The target is a bacterial glutaredoxin, with this sequence: MINNNSAIIVYSTSWCGPCASAKRLLKEKGFSFDEVDIEENGMTREDLYEKTGGRTVPQIVVDGKTIGGYNNLLELESDGMLIV

The starting antibody Fv, numbered sequentially along each chain, is: VH: DVQLQESGPSLVKPSQTLSLTCSVTGDPSSDRVRSWIRKFPGNRLEYMGFVFNEEFLGYNPSLKSRISITRDTSKNQYYLDLNSVTTEDTATYYCANRNLVYWGQGTLVTVSA VL: DIVLTQSPATLSVTPGNSVSLSCRASQSVRKYLHWYQQKSHESPRLLIKYASTLESGIPSRFSGSGSGTDFTLSINSVETEDFGMYFCQQGITSILTFGGGTKLEIK

Structure prediction before any mutation:
């Protein structure tokens, strides 16, 4: 279960459609999250992989556990796992 | 059409591990949250737990030390392991998606000496 | 754990009459309360989601109401195919819970 007490981090870049969609979904559901722009932070794709297990953005991490990208967030929403 | 089907033994001896497989067909999404539920004699339903991925999963506290739910996305299968069973674990076991819209047919597992 | 208490345990009804089944939660589940029917030798079937939303393909004689802790499933003009077990289920926690069920049987 992902709720208002969950610590959410979104790894993103600027000009990333799925990143914008993930952030919008979280905002519209009422969740707070931290955003880490990987380009602004000088992170390589290998650095992202070491932190999240994925080499593409977005990567969404909840309480230190990687959910995956936007499609994974959508599936969690459709499965009733996002409760505000 | 999404279809789920349980498979595994119908008889398990006390102290052994109950192991079941759920095979999923017709689901265009491989990343659905998958659940196990059981129904005891007397019609009591118990949600056993769910799996999304190796890091995002959850178990009923009443089973936490004995239960493991895992998945193999490449086979569209997911699994239930329940350790150290007793006769109180005799039930019909169902696999289902998280929102409990799609259920398997159920498989009766009897725990008996 | 959120406990769901269903009442009555058994409800006898003559076909054509209307009935109401109760589900009470030990703490608020807001609107995250769902209703299922299970007939003999079948898997559970979702009837009502989110307290009051009828699932696609379910007859309109079924309806649900309530929020928070007190919920009702109503069946208007019970048909012979409606006899069986009815369960409520809460979806607000990671580990879902079910009510003890109400058996709907012919009077």
């Amino acid at each position: 279960m992902i709720n208002n007490n969950s610590a959410i981090i979104v790894y993103s870049t600027s000009w990333c459609g799925p990143c914008a969609s993930a952030k919008r979904l979280l905002k519209e559901k009422g969740f707070s999250f931290d955003e880490v722009d990987i380009e602004e932070n000088g992170m390589t794709r290998e650095d992202l992989y070491e932190k999240t297990g994925g080499r593409t953005v977005p990567q969404i991490v909840v309480d230190g556990k990687t959910i995956g990208g936007y499609n994974n967030l959508l599936e969690l929403e459709s499965d009733g796992m996002l409760i505000v | 059409d999404v279809q789920l089907q349980e498979s595994g033994p119908s008889l398990v001896k006390p102290s052994q591990t109950l192991s079941l497989t759920c095979s999923v067909t017709g689901d265009p999404s491989s990343d659905r949250v998958r659940s196990w539920i059981r129904k005891f004699p007397g019609n009591r339903l118990e949600y056993m737990g769910f799996v999304f991925n190796e890091e995002f999963l959850g178990y009923n506290p009443s089973l936490k030390s004995r239960i493991s739910i895992t998945r193999d996305t490449s086979k569209n299968q997911y699994y239930l392991d329940l350790n150290s069973v007793t006769t109180e674990d005799t039930a019909t076991y169902y696999c289902a998606n998280r929102n409990l819209v799609y259920w398997g047919q159920g498989t009766l597992v009897t725990v008996s000496a | 754990d959120i406990v769901l208490t269903q009442s009555p345990a058994t409800l006898s009804v003559t076909p054509g009459n209307s009935v109401s089944l109760s589900c009470r939660a030990s703490q608020s589940v807001r609107k995250y309360l769902h209703w299922y029917q299970q007939k003999s030798h079948e898997s559970p079937r979702l009837l009502i989601k989110y307290a009051s939303t009828l699932e696609s393909g379910i007859p309109s004689r079924f309806s649900g109401s309530g929020s928070g802790t007190d919920f009702t499933l109503s069946i208007n003009s019970v048909e012979t195919e409606d006899f069986g077990m009815y369960f409520c289920q809460q979806g607000i926690t990671s580990i879902l819970t079910f009510g003890g069920g109400t058996k709907l049987e012919i009077k």

Every structure here, and every gain, loss or tie in binding, is computed rather than measured.

Does binding survive VH F56I/VL R30W intact? F56, in CDR-H2, packs against target I2, I67, L76 and M81, while R30, in CDR-L1, hydrogen-bonds to the backbone of target V84. No, predicted binding weakens sharply, and no reliable complex emerges. Isoleucine may underfill the hydrophobic patch, or tryptophan may fail to replace arginine's bond. The starting design remains the reference, the best so far.

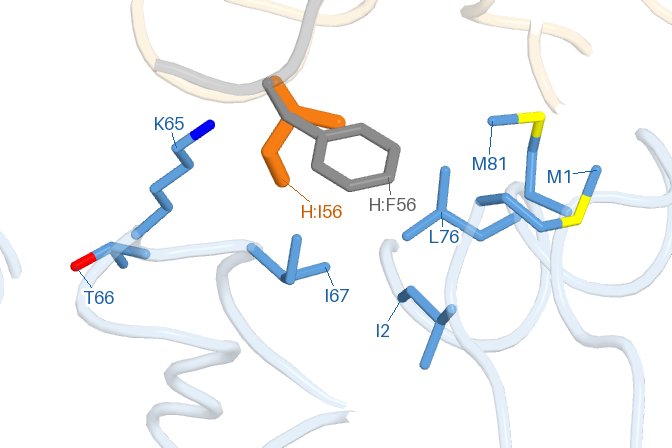
VH F56I (old side chain gray, new orange) is overlaid on the earlier pose near target I2, I67, L76 and M81 (blue). In every panel, a dashed line is a polar contact in that particular model; the text counts only contacts that most of the models share.

Is VH F52L a stronger or weaker binder? This CDR-H2 ring rests on target I67, N72 and L76. Much weaker, the prediction says, with no dependable pose. Leucine is also hydrophobic, so the site probably needs the ring's size or flat shape.

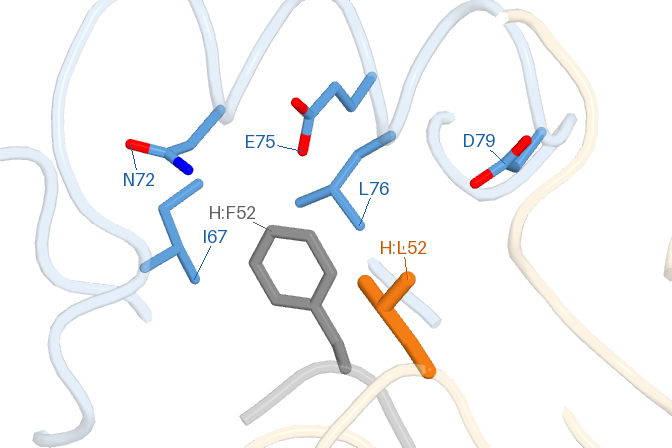
VH F52L is shown with target I67, N72 and L76.

What should we expect from VH D31G/F56R? D31, in CDR-H1, hydrogen-bonds to target N72 but lies near the like-charged E75, and F56 covers the hydrophobic patch. Predicted binding falls far below the reference, without a settled pose. Burying arginine's charge could be costly, though glycine also gives up a side-chain bond and may loosen its loop.

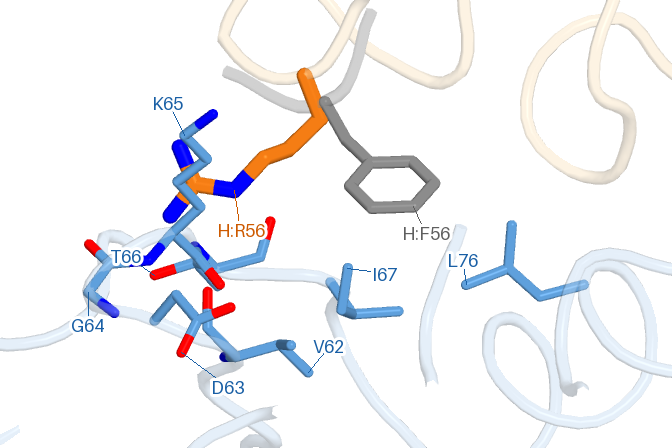
VH F56R is overlaid on the earlier pose near target K65, I67 and L76.

Does binding hold up under VH N99R/VL S94T? N99, in CDR-H3, only grazes target S78 and D79, and S94, in CDR-L3, hydrogen-bonds to the backbone of target M1. Yes, and it is predicted to improve greatly. R99 bonds to the S78 backbone and packs against D79, while T94 keeps the M1 bond. Arginine's reach and positive charge plausibly suit this acidic helix end, although neither mutation is tested alone. This variant becomes the reference.

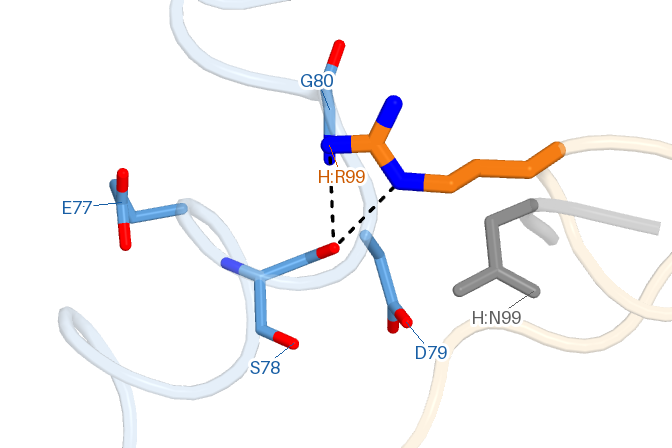
VH N99R is shown with target S78 and D79.

Stronger or weaker with VH F52E, which replaces the ring lying on target I67, N72 and L76? Far weaker by prediction, with no credible docking. Glutamate brings charge to a largely nonpolar contact near target E75, but since leucine also fares badly, losing the ring may be enough.

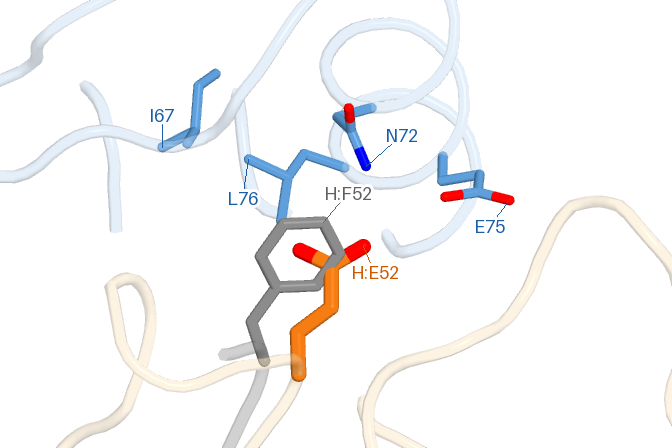
VH F52E is overlaid on the earlier pose near target I67, N72, E75 and L76.

How should VH E55G/L57I compare with the reference? In CDR-H2, E55 packs against target K65 and bonds to the T66 backbone, while L57 brushes K65. Binding is expected to be greatly impaired. G55 scarcely reaches the target, I57 has no lasting contact, and VH N53 loses its bond to T66. New packing by VH V33 on target M81 and VL T94 on target M1 does not compensate. Flexible glycine or branched isoleucine may unsettle the loop beside this target strand.

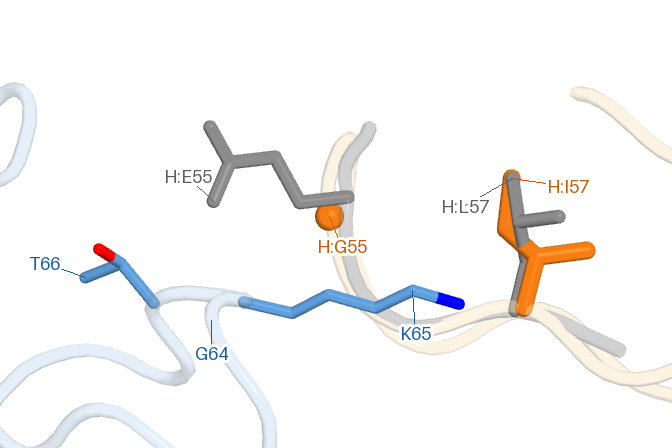
VH E55G/L57I is shown with target G64, K65 and T66.

Does binding come through VH D31Y/VL T94D intact? D31 now only skims target E75, and T94 bonds to the backbone of target M1. Yes, predicted binding is about unchanged. Y31 packs on E75, and D94 keeps the M1 bond while adding packing there. Both positions seem to allow some variety, but extra contacts bring no clear gain, and the reference stays.

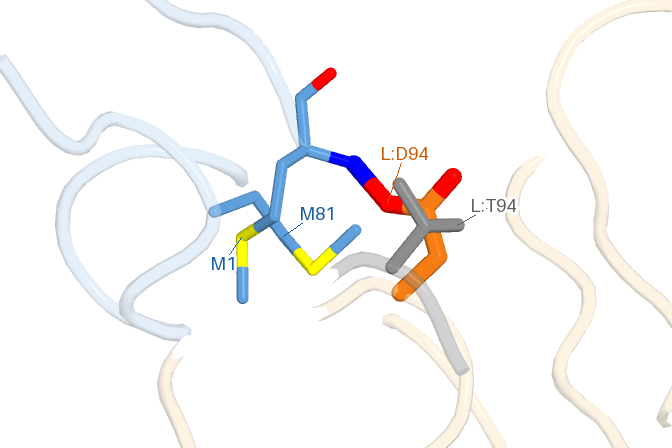
VL T94D is shown with target M1 and M81.

Which word fits VH F52I/R98E, stronger or weaker? F52 sits on target I67, N72 and L76, and R98, in CDR-H3, lies against target D79 and M81. Weaker, by a wide predicted margin, and the model finds no firm pose. The ring is gone again, and glutamate at 98 could be repelled by D79. Either might suffice.

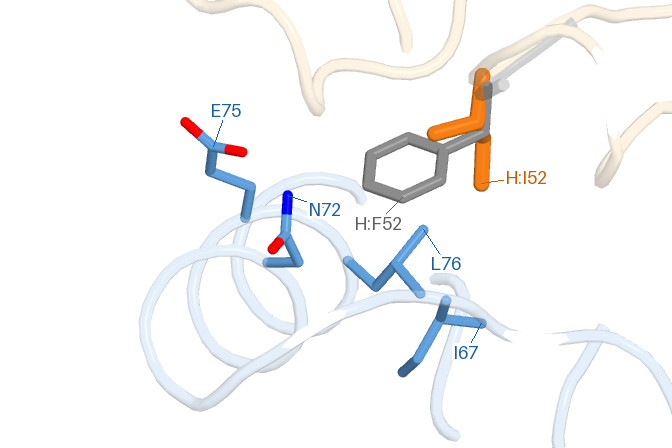
VH F52I is overlaid on the earlier pose near target I67, N72 and L76.

What is the outlook for VH V33K/VL T94R? V33, in CDR-H1, packs against target D79 and bonds to it through its own backbone, while T94 holds the backbone of target M1. Binding is likely far poorer than the reference's, with no trustworthy complex. Lysine may not fit valine's space, even beside an acid, or arginine may be unwelcome near the target's amino terminus.

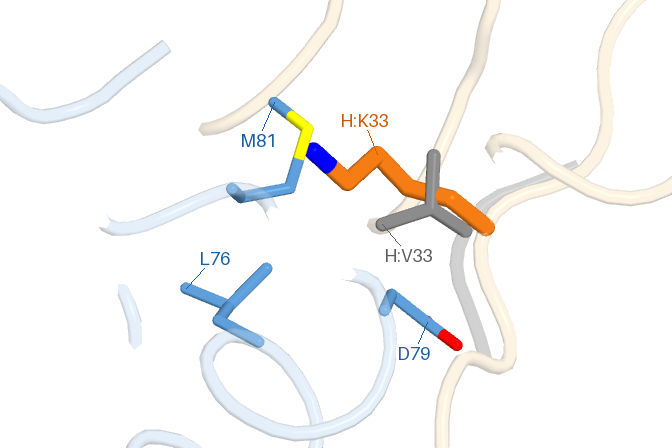
VH V33K is overlaid on the earlier pose near target L76, D79 and M81.

Can binding withstand VH F52L/VL Y32W? F52 covers target I67, N72 and L76, and Y32, in CDR-L1, leans on target I83. No, it is predicted to weaken severely, leaving the pose uncertain. F52L alone has already done as much, so we learn little about the tryptophan.

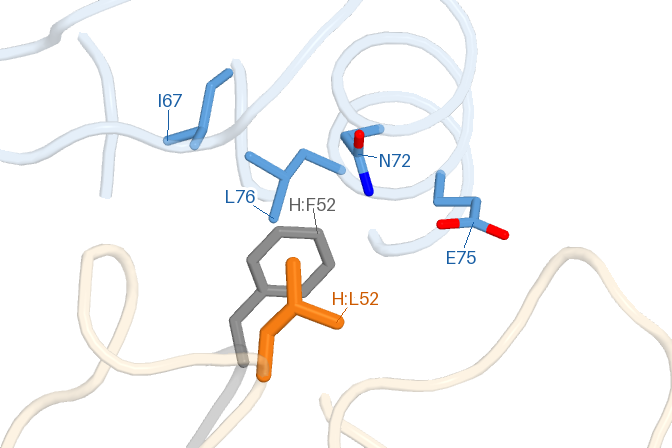
VH F52L is overlaid on the earlier pose near target I67, N72 and L76.

Is VH V33A stronger or weaker, given that the valine meets target D79 with both side chain and backbone? Much weaker in the model, which cannot place the antibody with confidence. Alanine has the same backbone groups, so valine's two methyls probably matter, filling space or positioning the loop for that hydrogen bond.

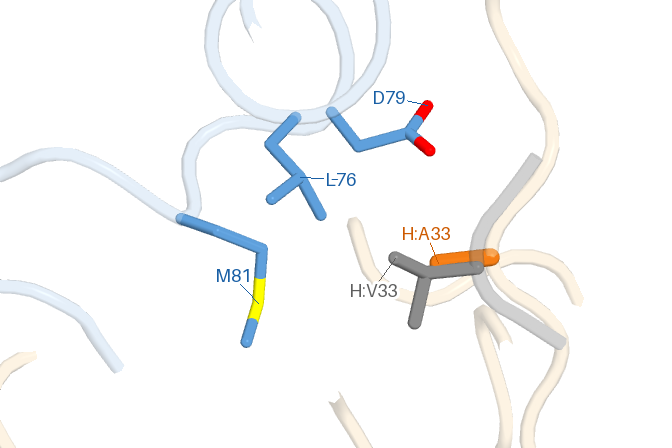
VH V33A is overlaid on the earlier pose near target L76, D79 and M81.

Where should VH F56Y stand against the reference? The phenylalanine contacts target I2, I67, L76 and M81. Binding is likely improved. Y56 retains I67, L76 and M81, trades I2 for K65, and gains a hydrogen bond to the M1 backbone. The hydroxyl appears to add a polar anchor while the ring still covers the patch. This variant is the new reference.

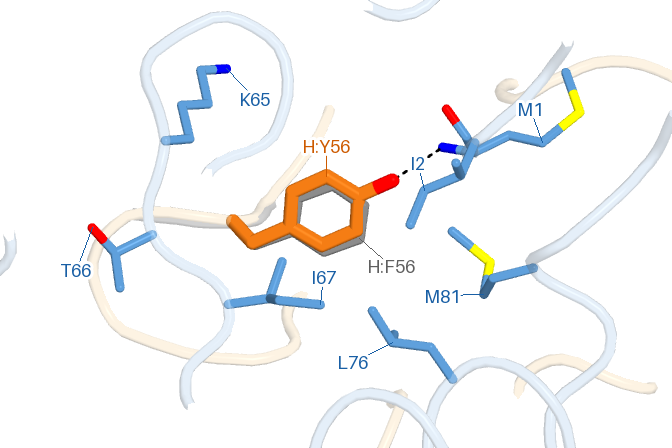
VH F56Y is shown with target M1, K65, I67, L76 and M81.

Does binding survive VH Y56G, at the residue that bonds to target M1 and packs on K65, I67, L76 and M81? No, predicted binding drops steeply, and no convincing pose remains. Glycine supplies neither ring nor hydroxyl, presumably leaving the patch bare.

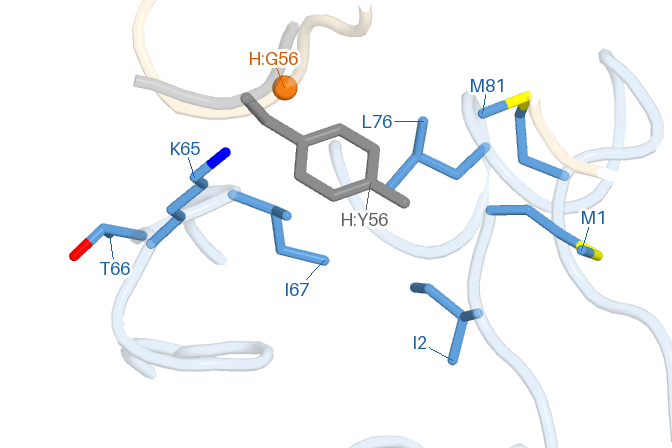
VH Y56G is overlaid on the earlier pose near target M1, K65, I67, L76 and M81.

Would you call VH S29F/Y56F stronger or weaker? S29, in CDR-H1, has only slight contact with target E75 in the reference, and Y56 bonds to target M1 from the hydrophobic patch. Weaker, as computed. F29 finds no stable partner, and F56 resumes its old packing without the M1 bond. VH F52 also loses contact with target E75, and VH N53 its bond to the target I67 backbone. This fits a useful hydroxyl at 56, though S29F may contribute.

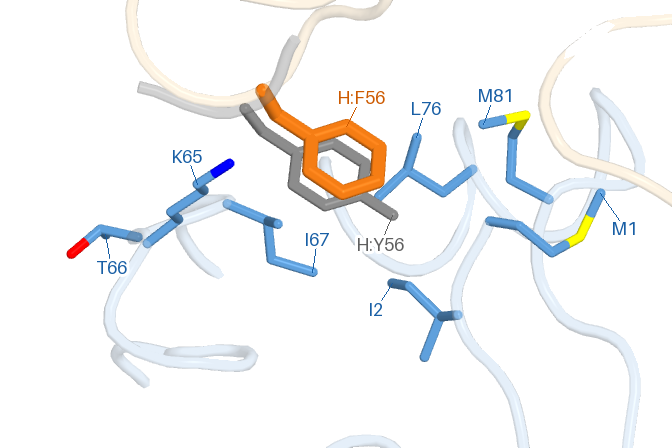
VH Y56F is shown with target M1, I2, I67, L76 and M81.

What do we expect of VH D31H/R32L? In the reference, D31 has no persistent target contact and its neighbor R32 only brushes target D79. Binding is predicted to be far worse. Yet H31 packs on target E75 and L32 on D79, so the contacts do not explain the loss.

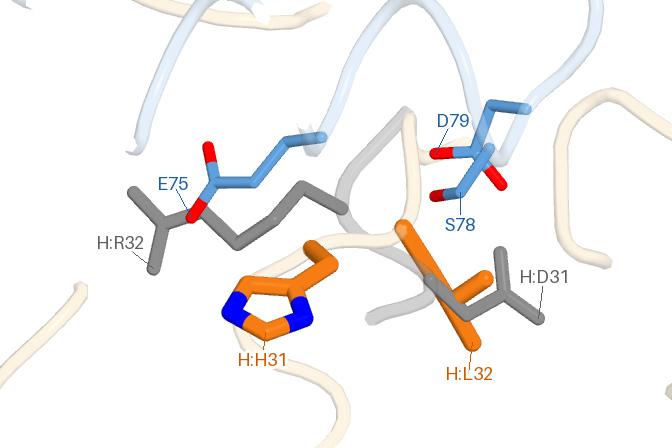
VH D31H/R32L is shown with target E75, S78 and D79.

Does VH F52L/R99A leave binding intact? F52 spans target I67, N72, E75 and L76, while R99 bonds to the target S78 backbone and rests on D79. No, it weakens greatly in the prediction, with no secure pose. Alanine cannot match arginine's reach, but its cost is obscured by F52L, which is damaging alone.

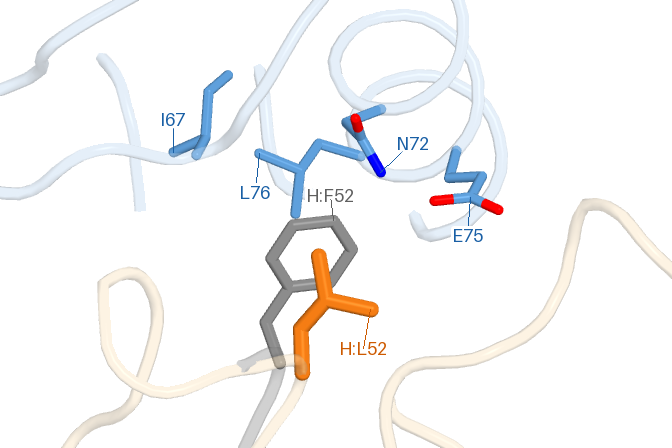
VH F52L is overlaid on the earlier pose near target I67, N72, E75 and L76.

Stronger or weaker for VH R32F/E55N? R32 makes glancing contact with target D79, and E55 bonds to the target T66 backbone. Stronger, by prediction. F32 packs on target E75 and D79 and bonds to D79 through its backbone. N55 only grazes target K65 and T66, but VH L57 gains a backbone bond to K65. Meanwhile VH N53 loses its T66 bond and VH R98 its D79 packing. The broad ring may seat well against the helix, or asparagine may help CDR-H2 settle, and the pair cannot be separated. Both mutations are kept.

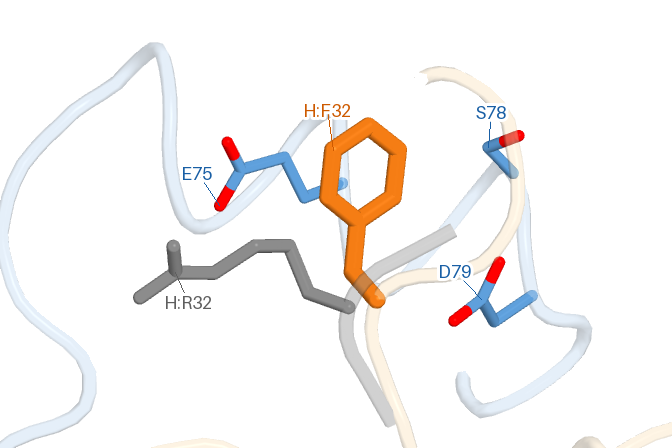
VH R32F is shown with target E75, S78 and D79.

This variant is the best overall, carrying VH R32F/E55N/F56Y/N99R and VL S94T. It is predicted to bind far better than the start, with a confidently modelled interface.

Its sequence is: VH: DVQLQESGPSLVKPSQTLSLTCSVTGDPSSDFVRSWIRKFPGNRLEYMGFVFNENYLGYNPSLKSRISITRDTSKNQYYLDLNSVTTEDTATYYCANRRLVYWGQGTLVTVSA VL: DIVLTQSPATLSVTPGNSVSLSCRASQSVRKYLHWYQQKSHESPRLLIKYASTLESGIPSRFSGSGSGTDFTLSINSVETEDFGMYFCQQGITTILTFGGGTKLEIK

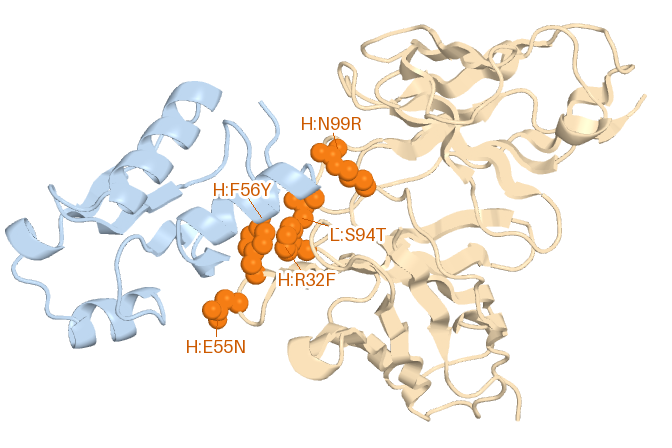
The final complex shows the target in pale blue, the binder in pale orange and the changed side chains as orange spheres.

What does this target want from a binder? The predictions favor aromatic rings over its patch around I67, L76 and M81: phenylalanine at VH 52, and tyrosine at VH 56, which also reaches the target M1 backbone. Along the acidic helix from E75 to D79, they favor compact valine at VH 33 and, on evidence from paired mutations, phenylalanine at VH 32 and arginine at VH 99.

Around this core, VH F50 and R98 pack on target M81, and VL Y32 on target I83. Hydrogen bonds to the target backbone come from VH N53 at I67, VH L57 at K65, VL R30 at V84 and VL T94 at M1, where a short polar side chain seems sufficient.

The predictions argue against losing either ring at VH 52 or 56, shrinking VH V33 and, less certainly, putting lysine at VH 33, glycine at VH 55 or an acid at VH 98. They also warn that added contacts alone need not make a better design.